# A helical minibinder on the sheet of dynein light chain roadblock

The surface to be covered on dynein light chain roadblock is a patch of β-sheet, hydrophobic in the middle and edged by polar and charged loops. A 70-residue minibinder lays two helices across it.

Target sequence: KRHSSKENGIIVVNTEGIPIKSTMDIPTTTQYASLMHSFILKAWSTVHEIDPQNDLTFLRIRSKKNEMMVAPDKDYSLIVIQNPTE

Starting binder: PSKKEIKRIAEAQLEAILADFERAVNEQIKINLRDGDINKKEFKELYSIKELFVRRARKRFKKLLKARLQ

Predicted complex (target, then binder):
């Protein structure tokens, strides 16, 4: 049975960016988790630098080929990667 | 516009964002189950995780909104 190499899926990462659950293969999961963790941290930092009383609640990135949604949480972040919707 | 009206508008926008997120997760885990990337147990776990994240995100947003409108 052929393994899917799809770049769409779900990843749950911990506060250090380590994937603890994923629907994708290991290389894809590792790449997305690392890149998204860096981006989530920068988004968090940006929000807090502008207003220390603010907090990141949701992050959505839409590109020509992908849409990534992140629900950050104190303990984990839930990341969804899918094709953009109309 | 009153603070009560602003709150209603902001909460409506939050619910739209969360609904879109829920749809995205639900669609994706159904595809992953269909394709054999996850089994039924994993599907249920991801669904439960999504429910938790949505609940926590809503709670956190409402806290921040309340603080901003005081």
């Amino acid at each position: 049975k052929r393994h899917s190499s799809k770049e769409n899926g779900i990843i749950v990462v911990n506060t250090e960016g380590i994937p603890i659950k994923s629907t994708m293969d290991i290389p894809t999961t590792t790449q997305y988790a690392s890149l998204m963790h860096s981006f989530i941290l920068k988004a968090w930092s940006t929000v807090h630098e502008i207003d220390p009383q603010n907090d990141l609640t949701f992050l959505r990135i839409r590109s020509k080929k992908n849409e990534m949604m992140v629900a950050p949480d104190k303990d984990y972040s839930l990341i969804v990667i899918q094709n953009p919707t109309e | 516009p009153s603070k009560k009206e602003i709150k209603r508008i902001a909460e409506a926008q939050l619910e739209a964002i969360l609904a879109d997120f829920e749809r995205a997760v639900n669609e994706q885990i159904k595809i992953n189950l269909r394709d054999g990337d996850i089994n039924k147990k994993e599907f249920k776990e991801l669904y439960s995780i999504k429910e938790l994240f949505v609940r926590r995100a809503r709670k956190r947003f409402k806290k921040l909104l309340k603080a901003r409108l005081q």

All structures and binding effects here are predicted by computer, not measured. Each round mutates the template, meaning the best design so far.

## The rim and the central sheet

Binder Asn32, on helix 1, touches and hydrogen-bonds to target Thr23. How would binding shift with Asn32→Leu?

It is predicted to weaken, so the template stays. The variant cannot be placed reliably, but leucine's inability to form side-chain hydrogen bonds may matter.

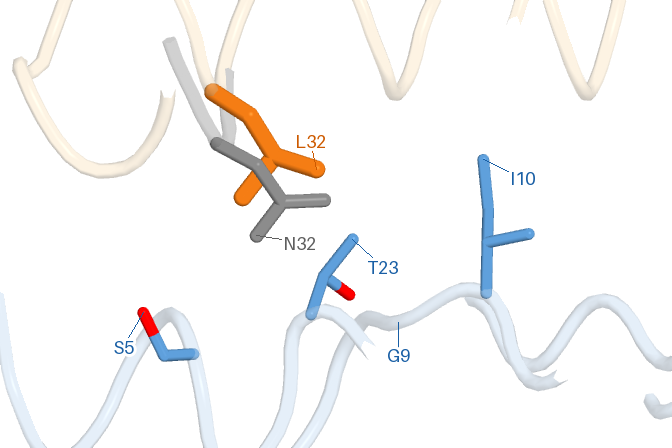
Asn32→Leu near target Ile10 and Thr23, with the old side chain gray, the new one orange and target residues blue. The close-ups each come from a single predicted structure, whose polar contacts are dashed; the discussion ignores those that don't recur across predictions.

Binder Leu64, on helix 2, rests against target Asp55. Is Leu64→His at least as good as the template?

Yes, it is predicted to match the template, though it is not adopted. Histidine finds no lasting contact, suggesting that leucine's contributes little.

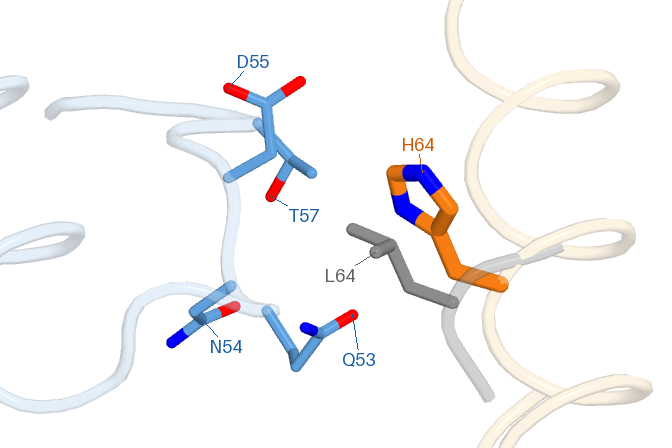
Leu64→His near target Gln53 and Asp55.

On helix 2, Leu46 touches target Lys21, while binder Arg60 pairs with target Asp73 and hydrogen-bonds to the backbone of Pro72. Is Leu46→Gln/Arg60→Leu a downgrade?

Yes, a predicted downgrade, and it is dropped. No dependable bound arrangement emerges. Losing arginine's charge is a plausible cause, but either mutation could be responsible.

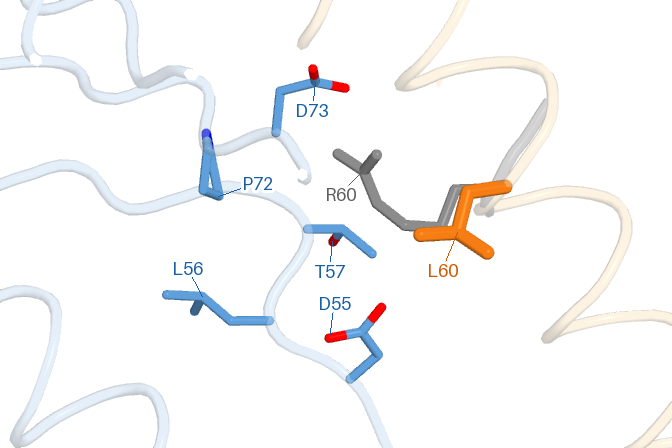
Arg60→Leu, overlaid on the template's pose, near target Pro72 and Asp73.

Binder Phe21, on helix 1, nestles among target Phe58, Met69, Ala71, Leu78 and Val80, while binder Asn32 meets target Thr23. What would Phe21→Asp/Asn32→Gln do to binding?

It is expected to weaken it, and the pair is discarded. The binder's placement becomes uncertain. Burying a charge among hydrophobic residues is probably costly, although Gln32 may contribute.

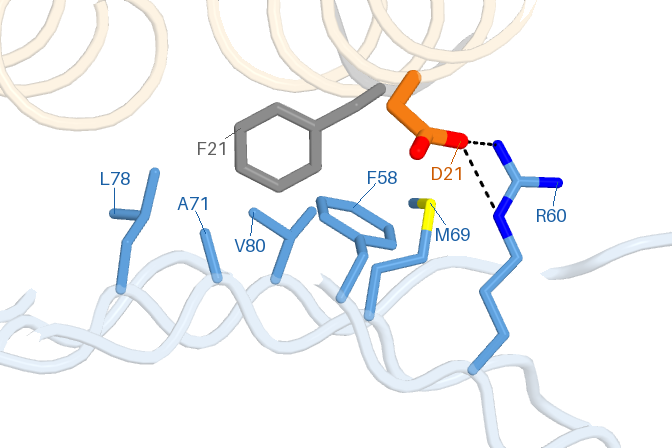
Phe21→Asp among target Phe58, Met69 and Leu78.

Binder Phe53, on helix 2, lies against target Ala71, Asp73, Tyr76, Ser77 and Leu78. Does Phe53→Leu clear the bar set by the template?

Yes, it surpasses it by a large predicted margin and becomes the template. Leucine keeps contact with target Ala71, Asp73 and Leu78. It may fit this site more comfortably than a rigid ring.

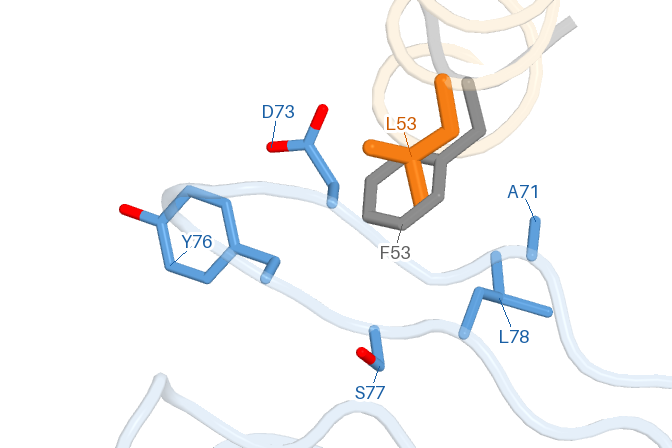
Phe53→Leu beside target Ala71, Asp73 and Leu78.

## The loops and the polar edge

Binder Leu64 still sits against target Asp55. Should Leu64→Asn count as a downgrade?

No, it is a predicted upgrade and is carried forward. Asparagine only grazes Asp55, so direct contact explains little. A small polar group may simply suit this rim better than leucine or the larger histidine.

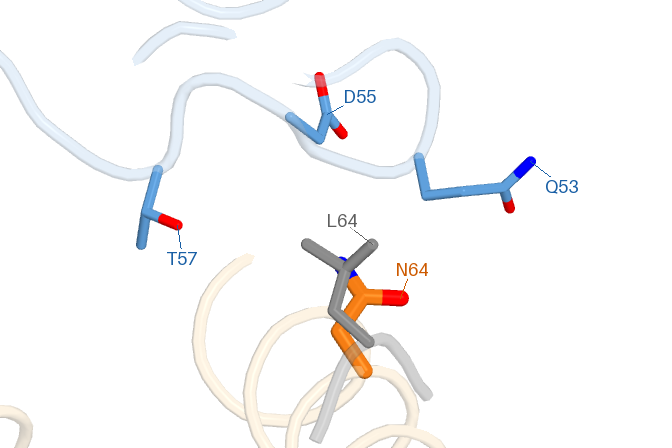
Leu64→Asn near target Gln53 and Asp55.

Binder Arg56, on helix 2, forms salt bridges with target Asp73 and Asp75, close to Lys74. How would binding respond to Arg56→Glu?

It is predicted to weaken sharply, so arginine stays. Both bridges vanish, and glutamate sits near target Asp73, probably turning attraction into repulsion.

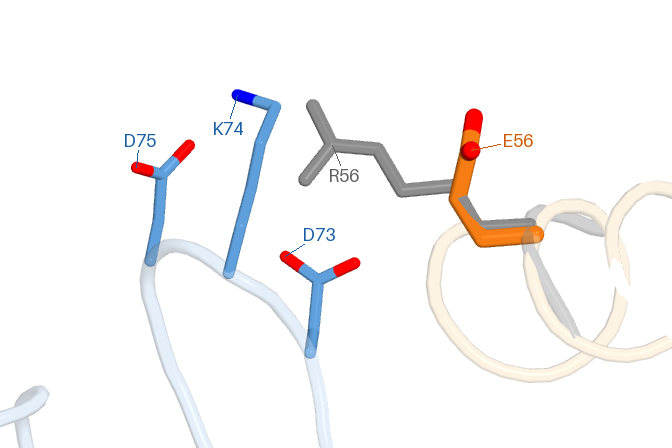
Arg56→Glu beside target Asp73, Lys74 and Asp75.

On helix 1, Gln28 covers target Asn8, Gly9, Ile10 and Val80 and hydrogen-bonds to Gln82, while binder Asn32 touches target Thr23. Does Gln28→Thr/Asn32→Gln measure up to the template?

No, it falls far short in the prediction and is dropped. Thr28 keeps the hydrogen bond but loses target Val80, and Gln32 adds a bond to the backbone of target Asn8. Threonine's shorter reach may be the problem, though neither mutation is tested alone.

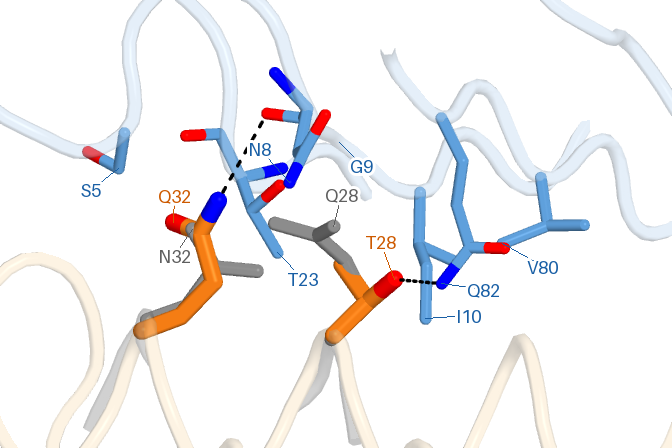
Gln28→Thr/Asn32→Gln near target Asn8, Thr23, Val80 and Gln82.

Binder Lys30, on helix 1, has no stable partner, while binder Arg60 now pairs with target Asp55 and bonds to the Pro72 backbone. Is Lys30→Glu/Arg60→Gln a step down?

Yes, a large predicted one, and the template stands. Glu30 also lacks a partner, and Gln60 merely brushes target Thr57. The lost arginine interactions are the likelier cause, but both mutations make the binder less positive, which may suit the acidic loops poorly.

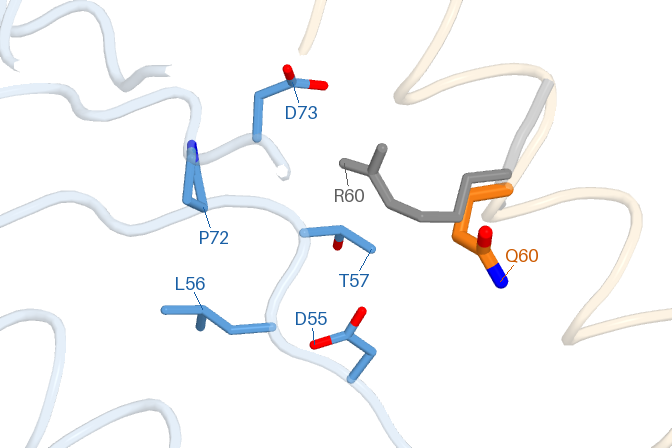
Arg60→Gln near target Asp55, Thr57 and Pro72.

## Along the first helix

Binder Ile17 leans on target Phe58, while binder Leu18 makes no consistent contact. How would binding shift with Ile17→Asp/Leu18→Ala?

It is predicted to strengthen, and both mutations enter the template. Both new residues touch Phe58, and binder Leu14, Phe21 and Val25 gain contacts with target Thr57, Val70 and Leu78, respectively. Less bulk may let the helix settle closer.

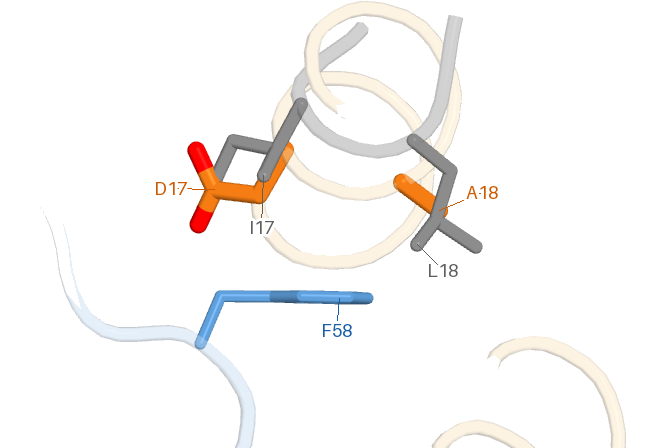
Ile17→Asp/Leu18→Ala beside target Phe58.

Binder Asp35 forms a salt bridge with target Lys6. Is Asp35→Glu at least the template's equal?

Yes, it is computed to be about level, and aspartate stays. Glutamate makes the same bridge, presumably because the flexible lysine accommodates either length.

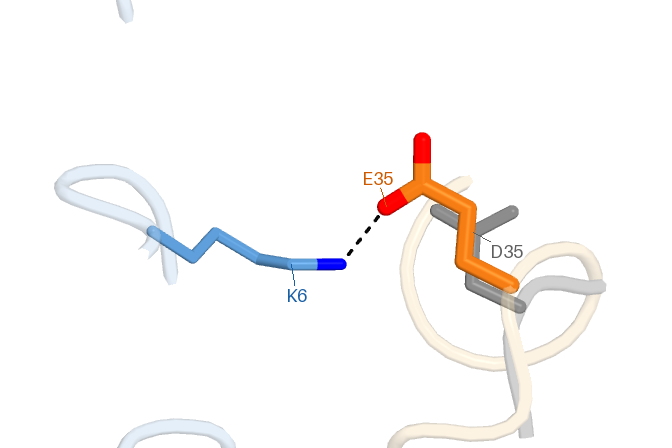
Asp35→Glu beside target Lys6.

Binder Asp20 pairs with the target's Arg60 but lies near its Glu67. Should Asp20→Ile be considered a downgrade?

No, the prediction is essentially a lateral move, leaving the template unchanged. Isoleucine only skims target Arg60 and Met69. Relief from repulsion, or a new salt bridge between binder Glu42 and target Arg2, may offset the lost pairing.

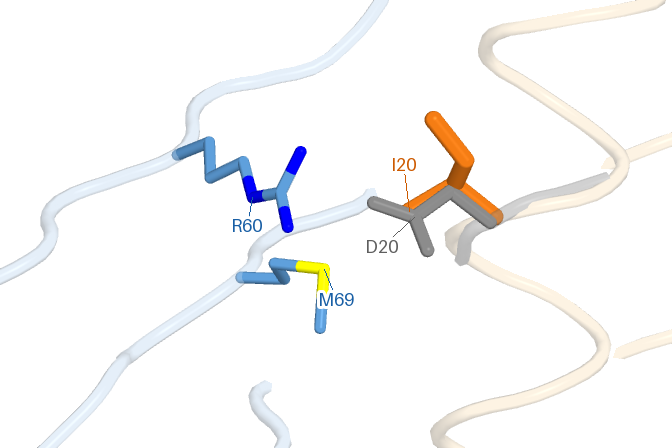
Asp20→Ile near target Arg60 and Met69.

Binder Ala18 sits against target Phe58. What would Ala18→Leu do to binding?

It is expected to weaken it, so alanine remains. Leucine hardly meets Phe58, and binder Leu14 loses target Thr57, while binder Val25 and Lys50 lose target Leu78. This isolated reversal supports the idea that a small residue here lets the binder sit closer.

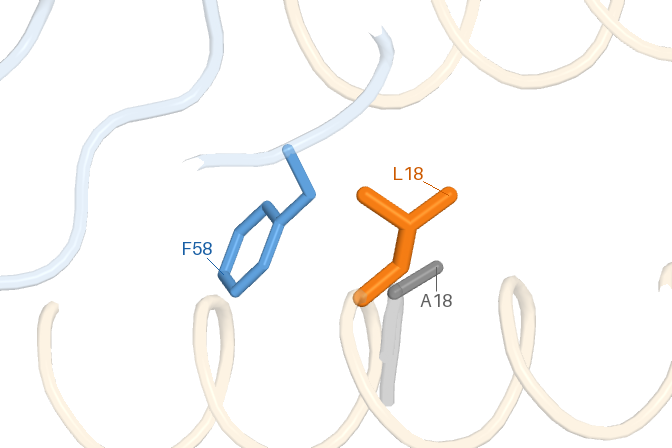
Ala18→Leu beside target Phe58.

Binder Leu14 contacts target Thr57, and binder Glu27 just grazes target Gln82. Does Leu14→Phe/Glu27→Ser meet the template's standard?

Yes, it is predicted to exceed it and takes its place. Phe14 reaches both target Thr57 and Phe58, while Ser27 remains marginal. Added aromatic packing is a reasonable explanation, but the two effects cannot be separated.

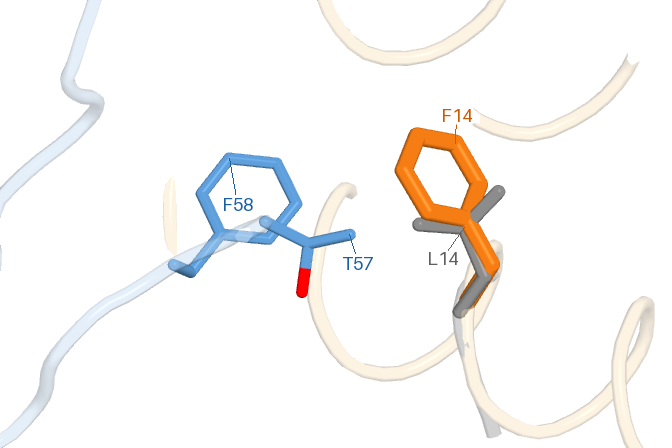
Leu14→Phe beside target Thr57 and Phe58.

## Across the sheet

Binder Gln28 spans target Asn8, Gly9, Ile10, Val80 and Gln82, and binder Arg56 bridges target Asp73 and Asp75. Is Gln28→Ser/Arg56→Lys a downgrade?

Yes, by prediction, and it is set aside. Lysine preserves both salt bridges, but serine touches only target Ile10 and loses the hydrogen bond to Gln82. That points again, tentatively, to reach at position 28.

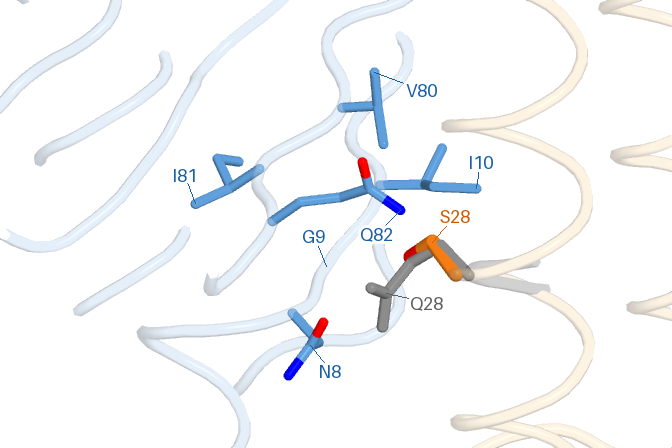
Gln28→Ser near target Ile10, Val80 and Gln82.

Binder Asp17 lies against target Phe58. How would binding change with Asp17→Gln?

It is not expected to shift, and aspartate is retained. Glutamine touches the same ring, suggesting that negative charge is unnecessary here.

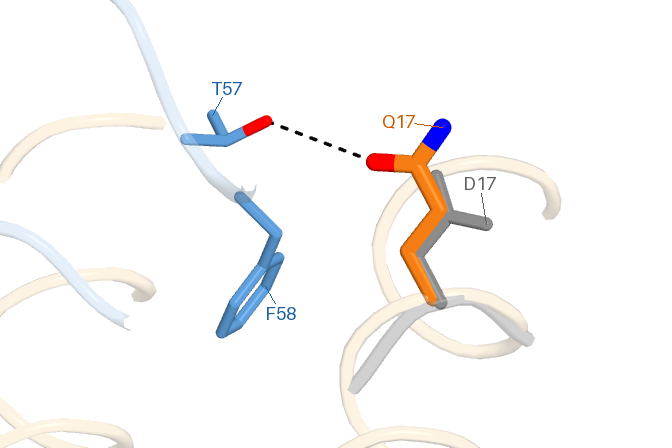
Asp17→Gln near target Thr57 and Phe58.

Binder Phe21 contacts target Phe58, Met69, Val70, Ala71, Leu78 and Val80, while Ile29, on the same helix, touches target Ile10. Does Phe21→Ser/Ile29→Trp clear the bar?

No, it is predicted to fall far short and is discarded. Tryptophan still meets Ile10. Serine hydrogen-bonds to target Arg60 but keeps only Phe58 and Met69 of the ring's partners. Emptying the hydrophobic center probably dominates, though tryptophan's bulk may also cost something.

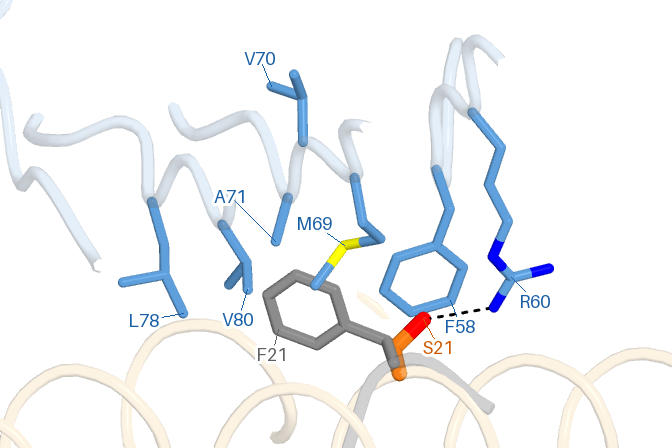
Phe21→Ser among target Phe58, Arg60, Met69 and Leu78.

Binder Leu46 touches target Lys21, and binder Leu53 now lies against target Ala71, Asp73, Tyr76, Ser77 and Leu78. Is Leu46→Lys/Leu53→Tyr a step down?

Yes, a steep predicted one, so both leucines stay. Lys46 moves to target Thr23, while Tyr53 loses target Asp73 but hydrogen-bonds to the Tyr76 backbone. The ring may fit poorly, as phenylalanine apparently does, and a positive charge near target Lys21 may also be unwelcome.

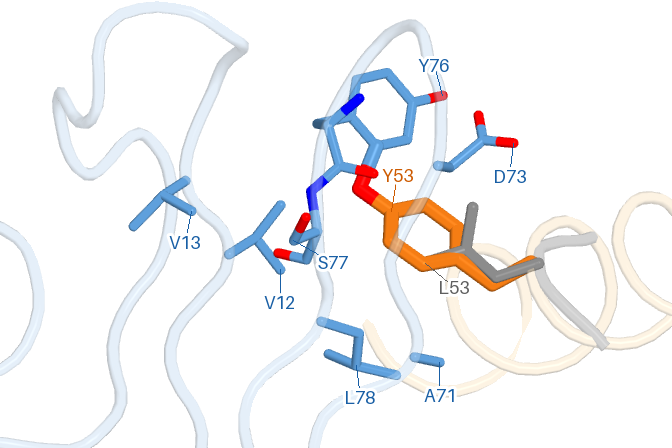
Leu53→Tyr beside target Ala71, Tyr76 and Leu78.

## The whole interface

The best design carries Leu14→Phe/Ile17→Asp/Leu18→Ala/Glu27→Ser/Phe53→Leu/Leu64→Asn. It ranks far above the start in the predictions, and its interface is modelled with confidence.

Final binder: PSKKEIKRIAEAQFEADAADFERAVNSQIKINLRDGDINKKEFKELYSIKELLVRRARKRFKKNLKARLQ

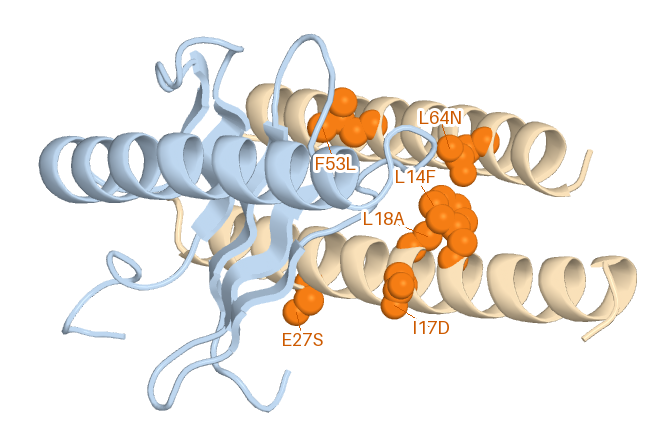
The final complex, with the target pale blue, the binder pale orange and side chains that differ from the start as orange spheres.

The predictions favor a well-fitted hydrophobic center, with binder Phe21 spread across the sheet and leucine, rather than an aromatic residue, at position 53. Beside target Phe58 they favor a small residue at binder position 18 and possibly a ring at 14, while 17 accepts aspartate or glutamine.

Around that center, they favor a long polar Gln28 reaching target Gln82, asparagine at binder positions 32 and 64, and positive charges at 56 and 60 facing the target's acidic loops. The evidence for 21, 28 and 60 comes only from paired mutations. Binder positions 20 and 35 tolerate the replacements tried. The changes to avoid, as modelled, are small or charged residues at 21, bulk at 18, shorter side chains at 28, leucine at 32, and removing or reversing the positive charges opposite the target's aspartates.